# A minibinder for the ImmA/IrrE family metallo-endopeptidase of Clostridium fermenticellae

Target sequence: MSTVSKEYINDLAQQLYDALNLKPNFDIEELIKQLGGKIVHDNSIQSFIDDFDAKIVKANYDDEEQFIVTIADFKHMNRKRFSMAHELGHLFLHMNFLKKDYWCNNLDAVGSERYRYGHSMEEKEADEFAAAFLMPKNQFKCIAKENDYNIEKIAKIFGVSRQAATIRANNLKIDLVNS

Starting binder, 69 residues: MSLAEKLDPNVRSAVALMAVKYRVDKREAARESGEDPDAVPEPSPELIAEFERFARAMFRRRFRRRARR

The two are predicted to dock like this:
Amino acid sequence: MSTVSKEYINDLAQQLYDALNLKPNFDIEELIKQLGGKIVHDNSIQSFIDDFDAKIVKANYDDEEQFIVTIADFKHMNRKRFSMAHELGHLFLHMNFLKKDYWCNNLDAVGSERYRYGHSMEEKEADEFAAAFLMPKNQFKCIAKENDYNIEKIAKIFGVSRQAATIRANNLKIDLVNS
Amino acid sequence: MSLAEKLDPNVRSAVALMAVKYRVDKREAARESGEDPDAVPEPSPELIAEFERFARAMFRRRFRRRARR
């Protein structure tokens, strides 16, 4: 599947965020349900041994749901939020969700389950989307300025780890402080 | 209650997101061709109607089939 630019990914994430009227630290599980998704929590010992994070698959024709996100329930909340946003990256970038000619035309275009370990570029694109969707450029710039560029406050407001907020700030060329 | 307010919230959201995807794709194409991405128009009313039909199909409950029981 395609390679897309970081500019495209960030534009898409920002516009989706705005259209959904989302706020920082929004309830991503409720959003997935609103989009027609089903969430399955995996608590198995095998998934723990395998260090499983998440996967997404297209639902069957007869199902009420459009897609299914399976998430490792034993992970920290911030990690789970990022993993779910990562799967939404696959949904919007690689599975052509909401594009009738692609989503409806091929039952073999199954979800990230087939591609979960496949294309490394798609994984990087999904990571970029997850960061941009949880911490959109416009909101990040505004909130960082309002909070004196304090990494702890910014990370808490967005519901992400300090590391995720730091990486995002670096990509946006924003200098953060620890206090 | 307005006609727009009678739409299933999931359908309304899906139509809005289809419009977003359409505009973002057009903005990328404009950048690639050297055109102004900020001049990209909104989807036409005809295209919005197509989005509505597709969104309704996505979220339509299949009442005929309590066979999932």

The binder meets the target with two helices. Helix 1 lies across a hydrophobic patch that includes target Y8, L12, L16 and L98, with acidic E7 and D11 at one end and Q34 at the other. Helix 2 reaches the target loops around D62 to Q66 and F97 to C104.

All structures and binding effects described here are computed, not measured. Each step mutates the incumbent, the best binder so far. Mutated residues always belong to the binder, and their partners to the target.

## The loop around target F97 and the helix end at Q34

Step 1 is M18L/K21Y. M18 grazes target L98, while K21 hydrogen-bonds to target Y8 and sits near the like charge of K99. The pair is predicted to strengthen binding and becomes the incumbent. L18 makes a similarly light contact, but Y21 lies against target F97 and K99 and hydrogen-bonds to the F97 backbone. Binder N10 also gains hydrogen bonds to the backbone of target K33 and Q34. Replacing repulsion with aromatic packing is a plausible reason, though neither mutation is tested alone.

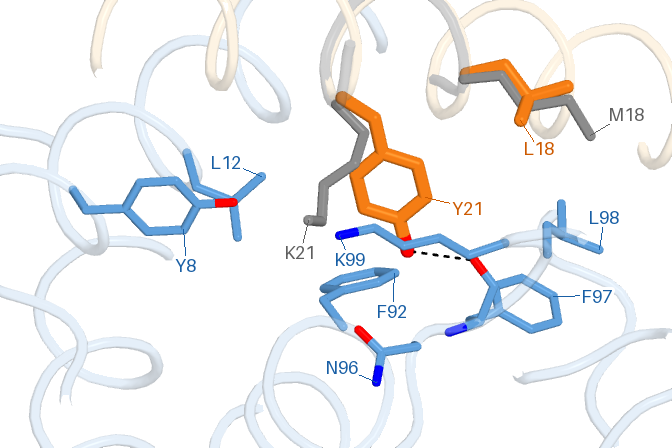
K21Y and M18L, with old side chains in gray, new ones in orange, and target residues including Y8, F97, L98 and K99 in blue. Dashes in these pictures mark polar contacts in a single prediction; some don't hold up in repeat predictions, and the text doesn't count them.

Step 2 tries F54Y/F59Y/R61I. F54 rests on target C104, F59 on target G36 and Q66, and R61 has no lasting partner. Predicted binding weakens greatly, so the incumbent stays. Y54 adds target K100 and a hydrogen bond to the L98 backbone, Y59 loses target G36, and I61 only brushes target Y61. These contacts do not explain so large a loss.

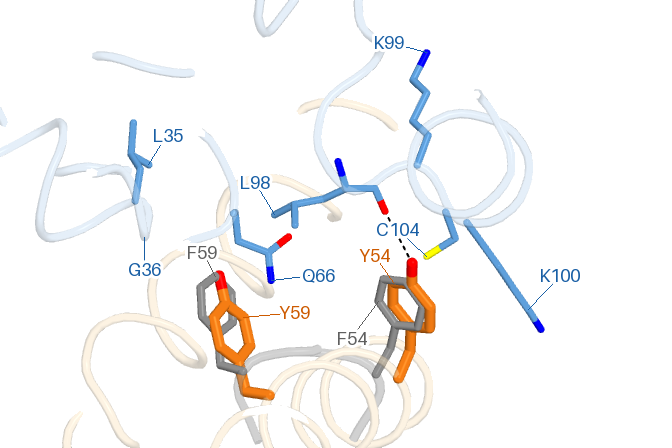
F54Y and F59Y with target G36, Q66, L98, K100 and C104.

Step 3 makes P9R/F54Y/R66A. P9 grazes target Q34, F54 rests on target C104, and R66 makes no consistent contact. This set is predicted to strengthen binding and is carried forward. R9 forms a salt bridge with target E30 and lies along K33 and Q34. Y54 hydrogen-bonds to the backbone of target L98 and touches K100. A66 meets target E64, which also gains a salt bridge from binder K6. The new charge pairs may help, but the credit cannot be divided.

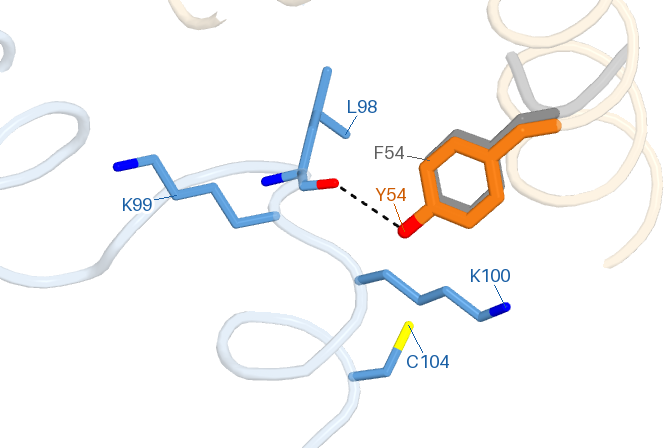
F54Y with target L98, K99, K100 and C104.

Step 4 is N10K/A14Y. N10 hydrogen-bonds to the backbone of target K33 and Q34, and A14 just reaches target L98. The mutations are predicted to weaken binding and are dropped. Y14 engages target F97 and L98, but K10 keeps only the K33 bond, the binder shifts, and the salt bridges to target E30 and E64 disappear. The bulky ring may win its contacts by displacing the helix.

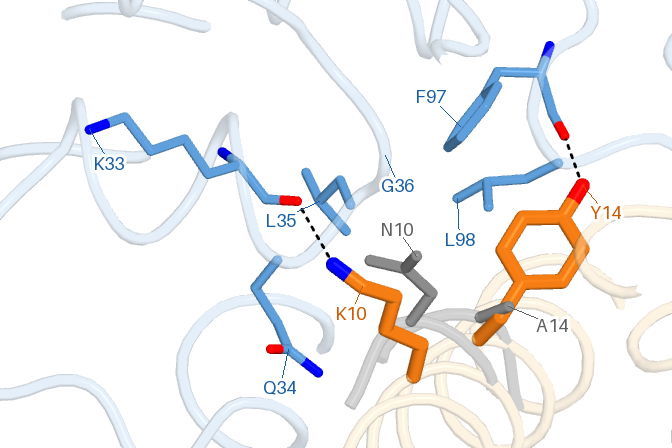
N10K and A14Y with target K33, Q34, F97 and L98.

Step 5, R9F/Y54L, replaces the arginine paired with target E30 and the tyrosine bonded to the backbone of target L98. Binding is predicted to weaken sharply. F9 only skims target Q34, L54 retains just its packing against target K100, and binder N10 loses its backbone partners. Neither new side chain can supply the lost polar interactions, which probably contributes.

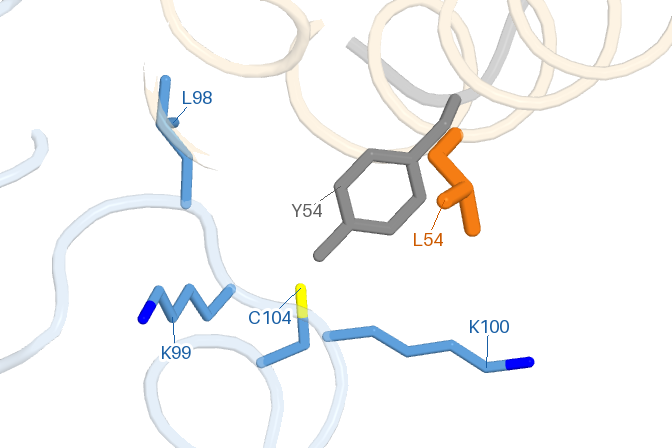
Y54L with target L98, K99, K100 and C104.

## The acidic loop around target E64

Step 6 introduces Y21W/R62D. Y21 holds target F97 and K99, while R62 hydrogen-bonds to target Q66 and the backbone of N60, D63 and E65. The prediction is weaker binding. W21 touches target F92 instead and loses the F97 bond, and D62 hardly reaches target E64. Aspartate seems ill suited to an acidic loop whose carbonyls need donors, though either mutation could be responsible.

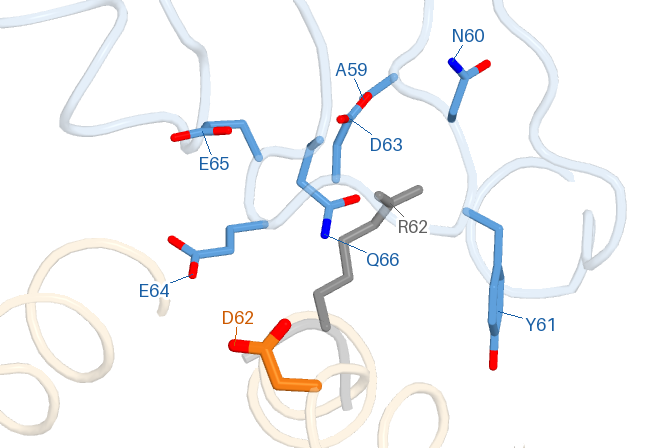
R62D with target N60, D63, E64, E65 and Q66.

Step 7 is R31P/R62H. R31 forms salt bridges with target E7 and D11, and R62 holds the target loop from N60 to Q66. These changes are predicted to weaken binding. H62 keeps bonds to the backbone of target D63 and E65, but P31 has no stable partner. Lost charge pairing is a likely cost, and proline may also disturb the helix.

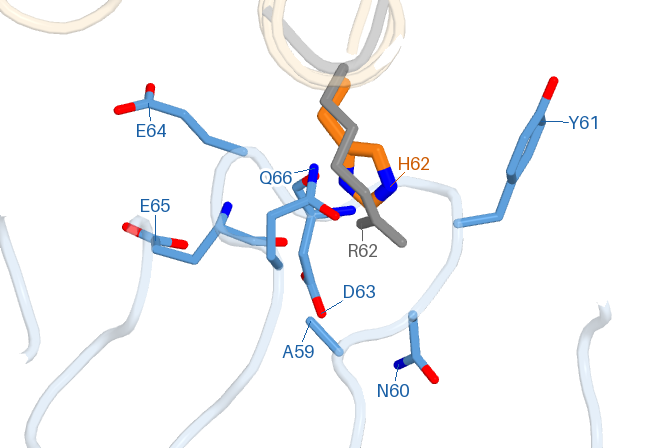
R62H with target Y61, D63, E64, E65 and Q66.

Step 8 tests K6R/N10K. K6 pairs with target E64, and N10 bonds to the backbone of target K33 and Q34. Computed binding weakens. R6 scarcely contacts target E64, while K10 takes over that salt bridge and touches target G36. The charge pair has merely moved, so losing the asparagine's hydrogen bonds may be the net cost.

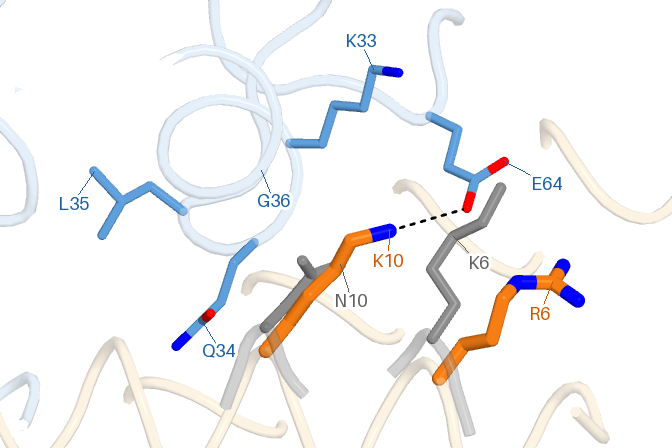
N10K and K6R with target K33, Q34, G36 and E64.

Step 9 makes A16I/R65V/R69K. A16 grazes target A19 and L20, R65 hydrogen-bonds to target Y61 and touches D62, and R69 also touches D62. Predicted binding is essentially unchanged, and the incumbent stays. I16 packs more fully, V65 keeps its packing without the hydrogen bonds, and K69 forms salt bridges with target D62 and D63. Gains and losses may cancel, or these positions may matter little.

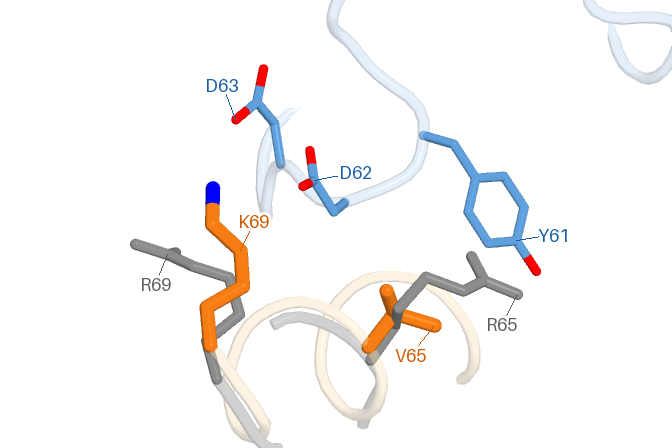
R65V and R69K with target Y61, D62 and D63.

## The face along binder helix 1

Step 10 is L17M/E28Y. L17 sits among target L16, F92 and F97, and E28 rests on target Y8. The pair is predicted to weaken binding. M17 additionally reaches target L35 and L98, and Y28 stays on target Y8, so these contacts offer no clear explanation. Methionine's flexibility might carry a cost; touching more residues need not mean fitting better.

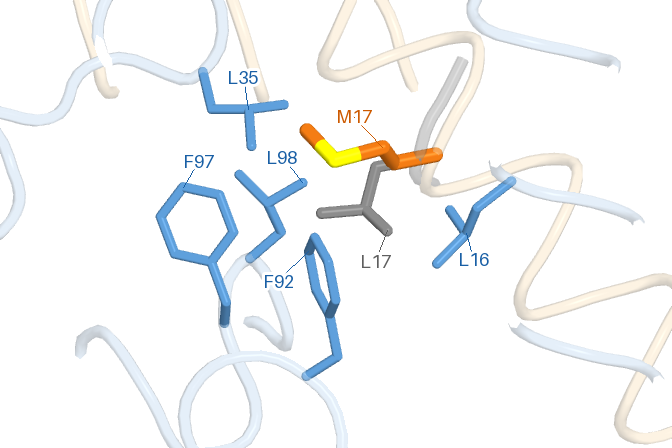
L17M with target L16, L35, F92, F97 and L98.

Step 11, N10H/Y21L, changes residues that bond to the target backbone, N10 at K33 and Q34 and Y21 at F97. Weaker binding is predicted. H10 keeps only the Q34 bond, and L21 makes glancing contact with target L12, F92 and F97. Leucine lacks tyrosine's reach and hydroxyl. Since tryptophan also loses the F97 bond, hydrophobic bulk alone appears insufficient here.

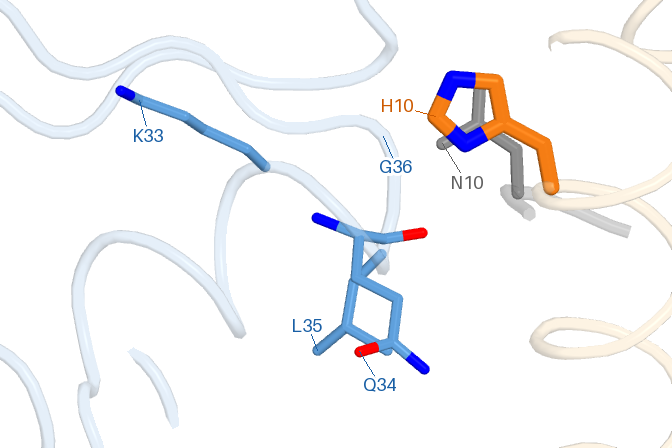
N10H with target K33, Q34, L35 and G36.

Step 12 combines N10H/R31I/F63D. N10 bonds to target K33 and Q34, R31 pairs with target E7 and D11, and F63 leans on target E64. Together they are predicted to weaken binding. H10 again loses the K33 bond, I31 lets go of the target, and D63 puts a negative charge beside target E64. Any of these could contribute.

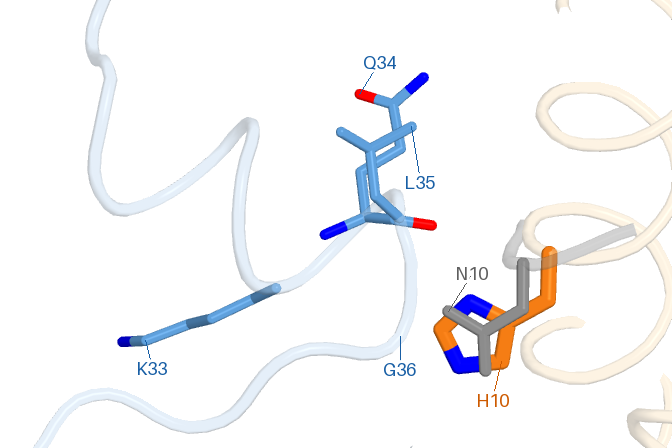
N10H beside the target stretch from K33 to G36.

Step 13 is R9H/R27H/F59K. R9 and R27 form salt bridges with target E30 and D11 respectively, and F59 covers target Q66. Modelled binding weakens greatly. H27 hydrogen-bonds to target D11 and Q15, but H9 only brushes target Q34, K59 finds no partner, and binder N10 loses its bonds. Histidine, shorter and mostly neutral, is probably a poor substitute for arginine opposite these acids.

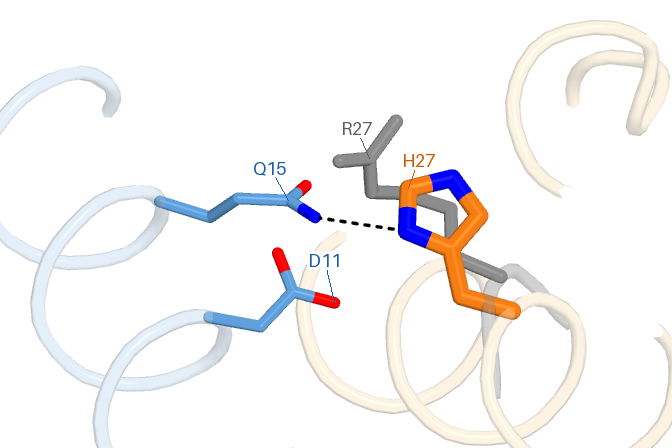
R27H with target D11 and Q15.

## The rim of the interface

Step 14 tries E28D/R69S, where E28 touches target Y8 and R69 touches target D62. Little change in binding is predicted, and the incumbent is kept. D28 still meets target Y8, while S69 nearly loses target D62. Neither position appears to need its longer side chain.

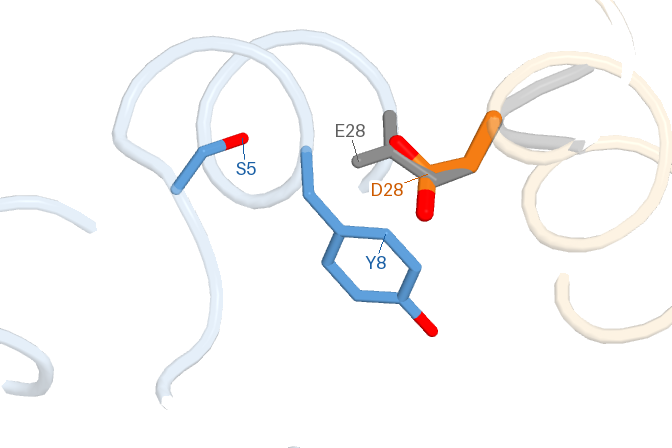
E28D with target S5 and Y8.

Step 15 is R9D/R65K. R9 contacts target E30, K33 and Q34, and R65 bonds to both the side chain and backbone of target Y61. Binding is predicted to weaken. D9 only grazes target Q34, and K65 keeps the side-chain bond but loses the backbone one. Because position 65 accepts valine within the neutral step 9, the lost salt bridge to target E30 is the likelier cause.

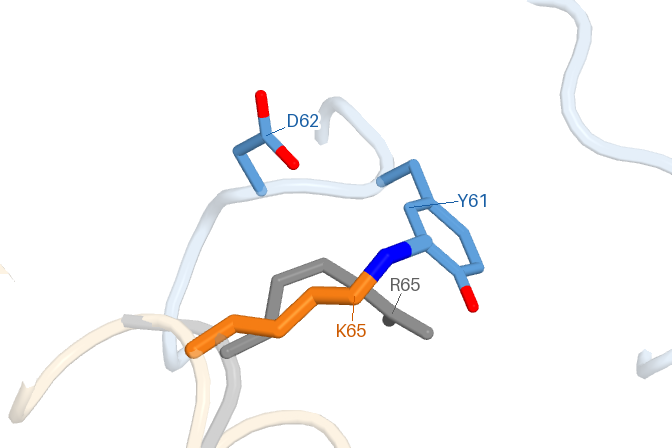
R65K with target Y61 and D62.

Step 16 makes Y54E/F59Y. Y54 engages target L98 and K100, and F59 rests on target Q66. Predicted binding stays about level, so the incumbent remains. E54 has no stable contact, whereas Y59 adds hydrogen bonds to target Q66 and the L35 backbone. These may offset the loss, or Y54 may contribute little. Both tyrosine mutations of step 2 are thus tolerated in other combinations, which casts suspicion on R61I without isolating it.

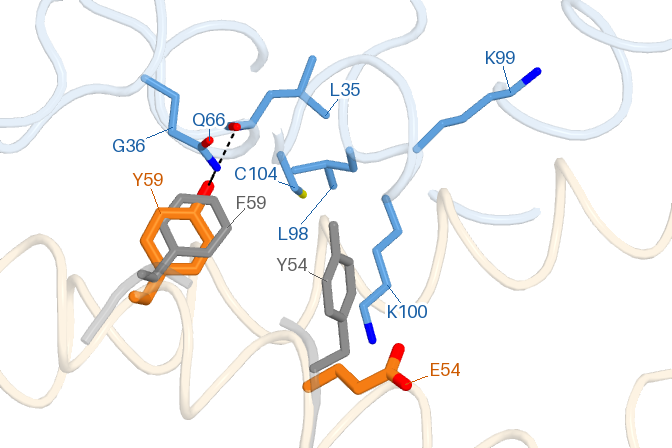
F59Y and Y54E with target L35, Q66, L98 and K100.

Step 17 is R9W/A16K/Y21L. R9 pairs with target E30, A16 skims target A19 and L20, and Y21 holds target F97 and K99. The set is predicted to weaken binding. W9 lies on target Q34, K16 meets target A19, and L21 makes only faint contacts. Losing the salt bridge and the hydrogen bonds from binder Y21 and N10 is a plausible explanation.

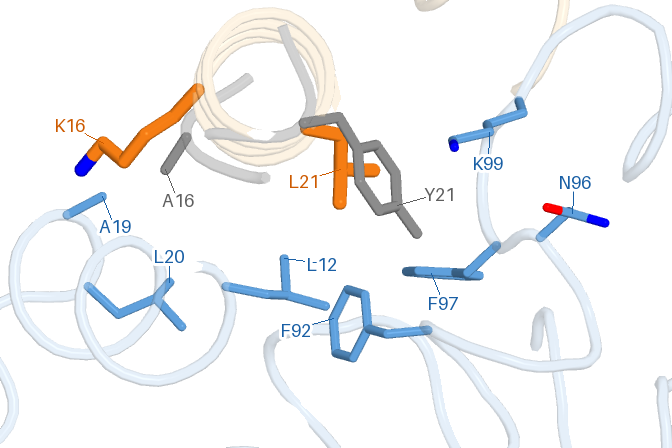
Y21L and A16K with target L12, A19, L20, F92 and F97.

## The whole interface

The best design is the incumbent from step 3, carrying P9R/M18L/K21Y/F54Y/R66A. It is predicted to bind far more strongly than the start, and its interface is modelled with confidence.

Final sequence: MSLAEKLDRNVRSAVALLAVYYRVDKREAARESGEDPDAVPEPSPELIAEFERYARAMFRRRFRRAARR

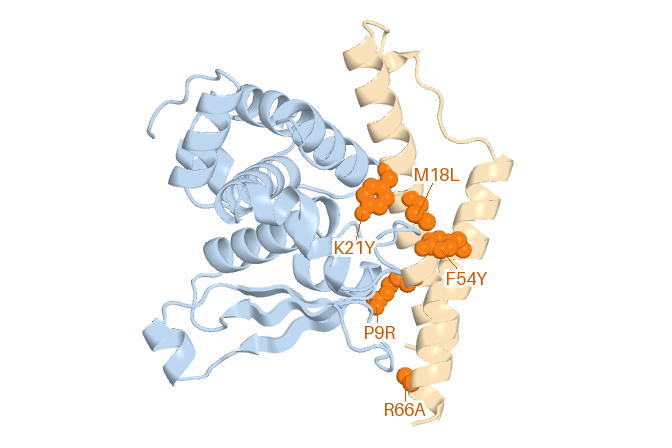
The final complex, with the target in pale blue, the binder in pale orange, and side chains that differ from the start as orange spheres.

The predictions favor a helix 1 with a hydrophobic center and polar anchors, although every step changes several residues, so individual preferences are inferences. Binder L17, V20 and V24 cover the patch around target L12 and L16, and tyrosine at 21 combines packing with a bond to the backbone of target F97. Arginines at 9, 27 and 31 face target E30, D11 and E7, while asparagine at 10 bonds to the backbone of target K33 and Q34.

On helix 2, the predictions favor a long hydrogen-bond donor, arginine, at 62 against the acidic loop. Binder positions 16, 28, 54, 59, 65 and 69 tolerate some change in the combinations tried. The changes to avoid are acids facing that loop, a large ring at 14, and replacements for R9, N10, Y21, R27 or R31 that give up their salt bridges or bonds to the target backbone.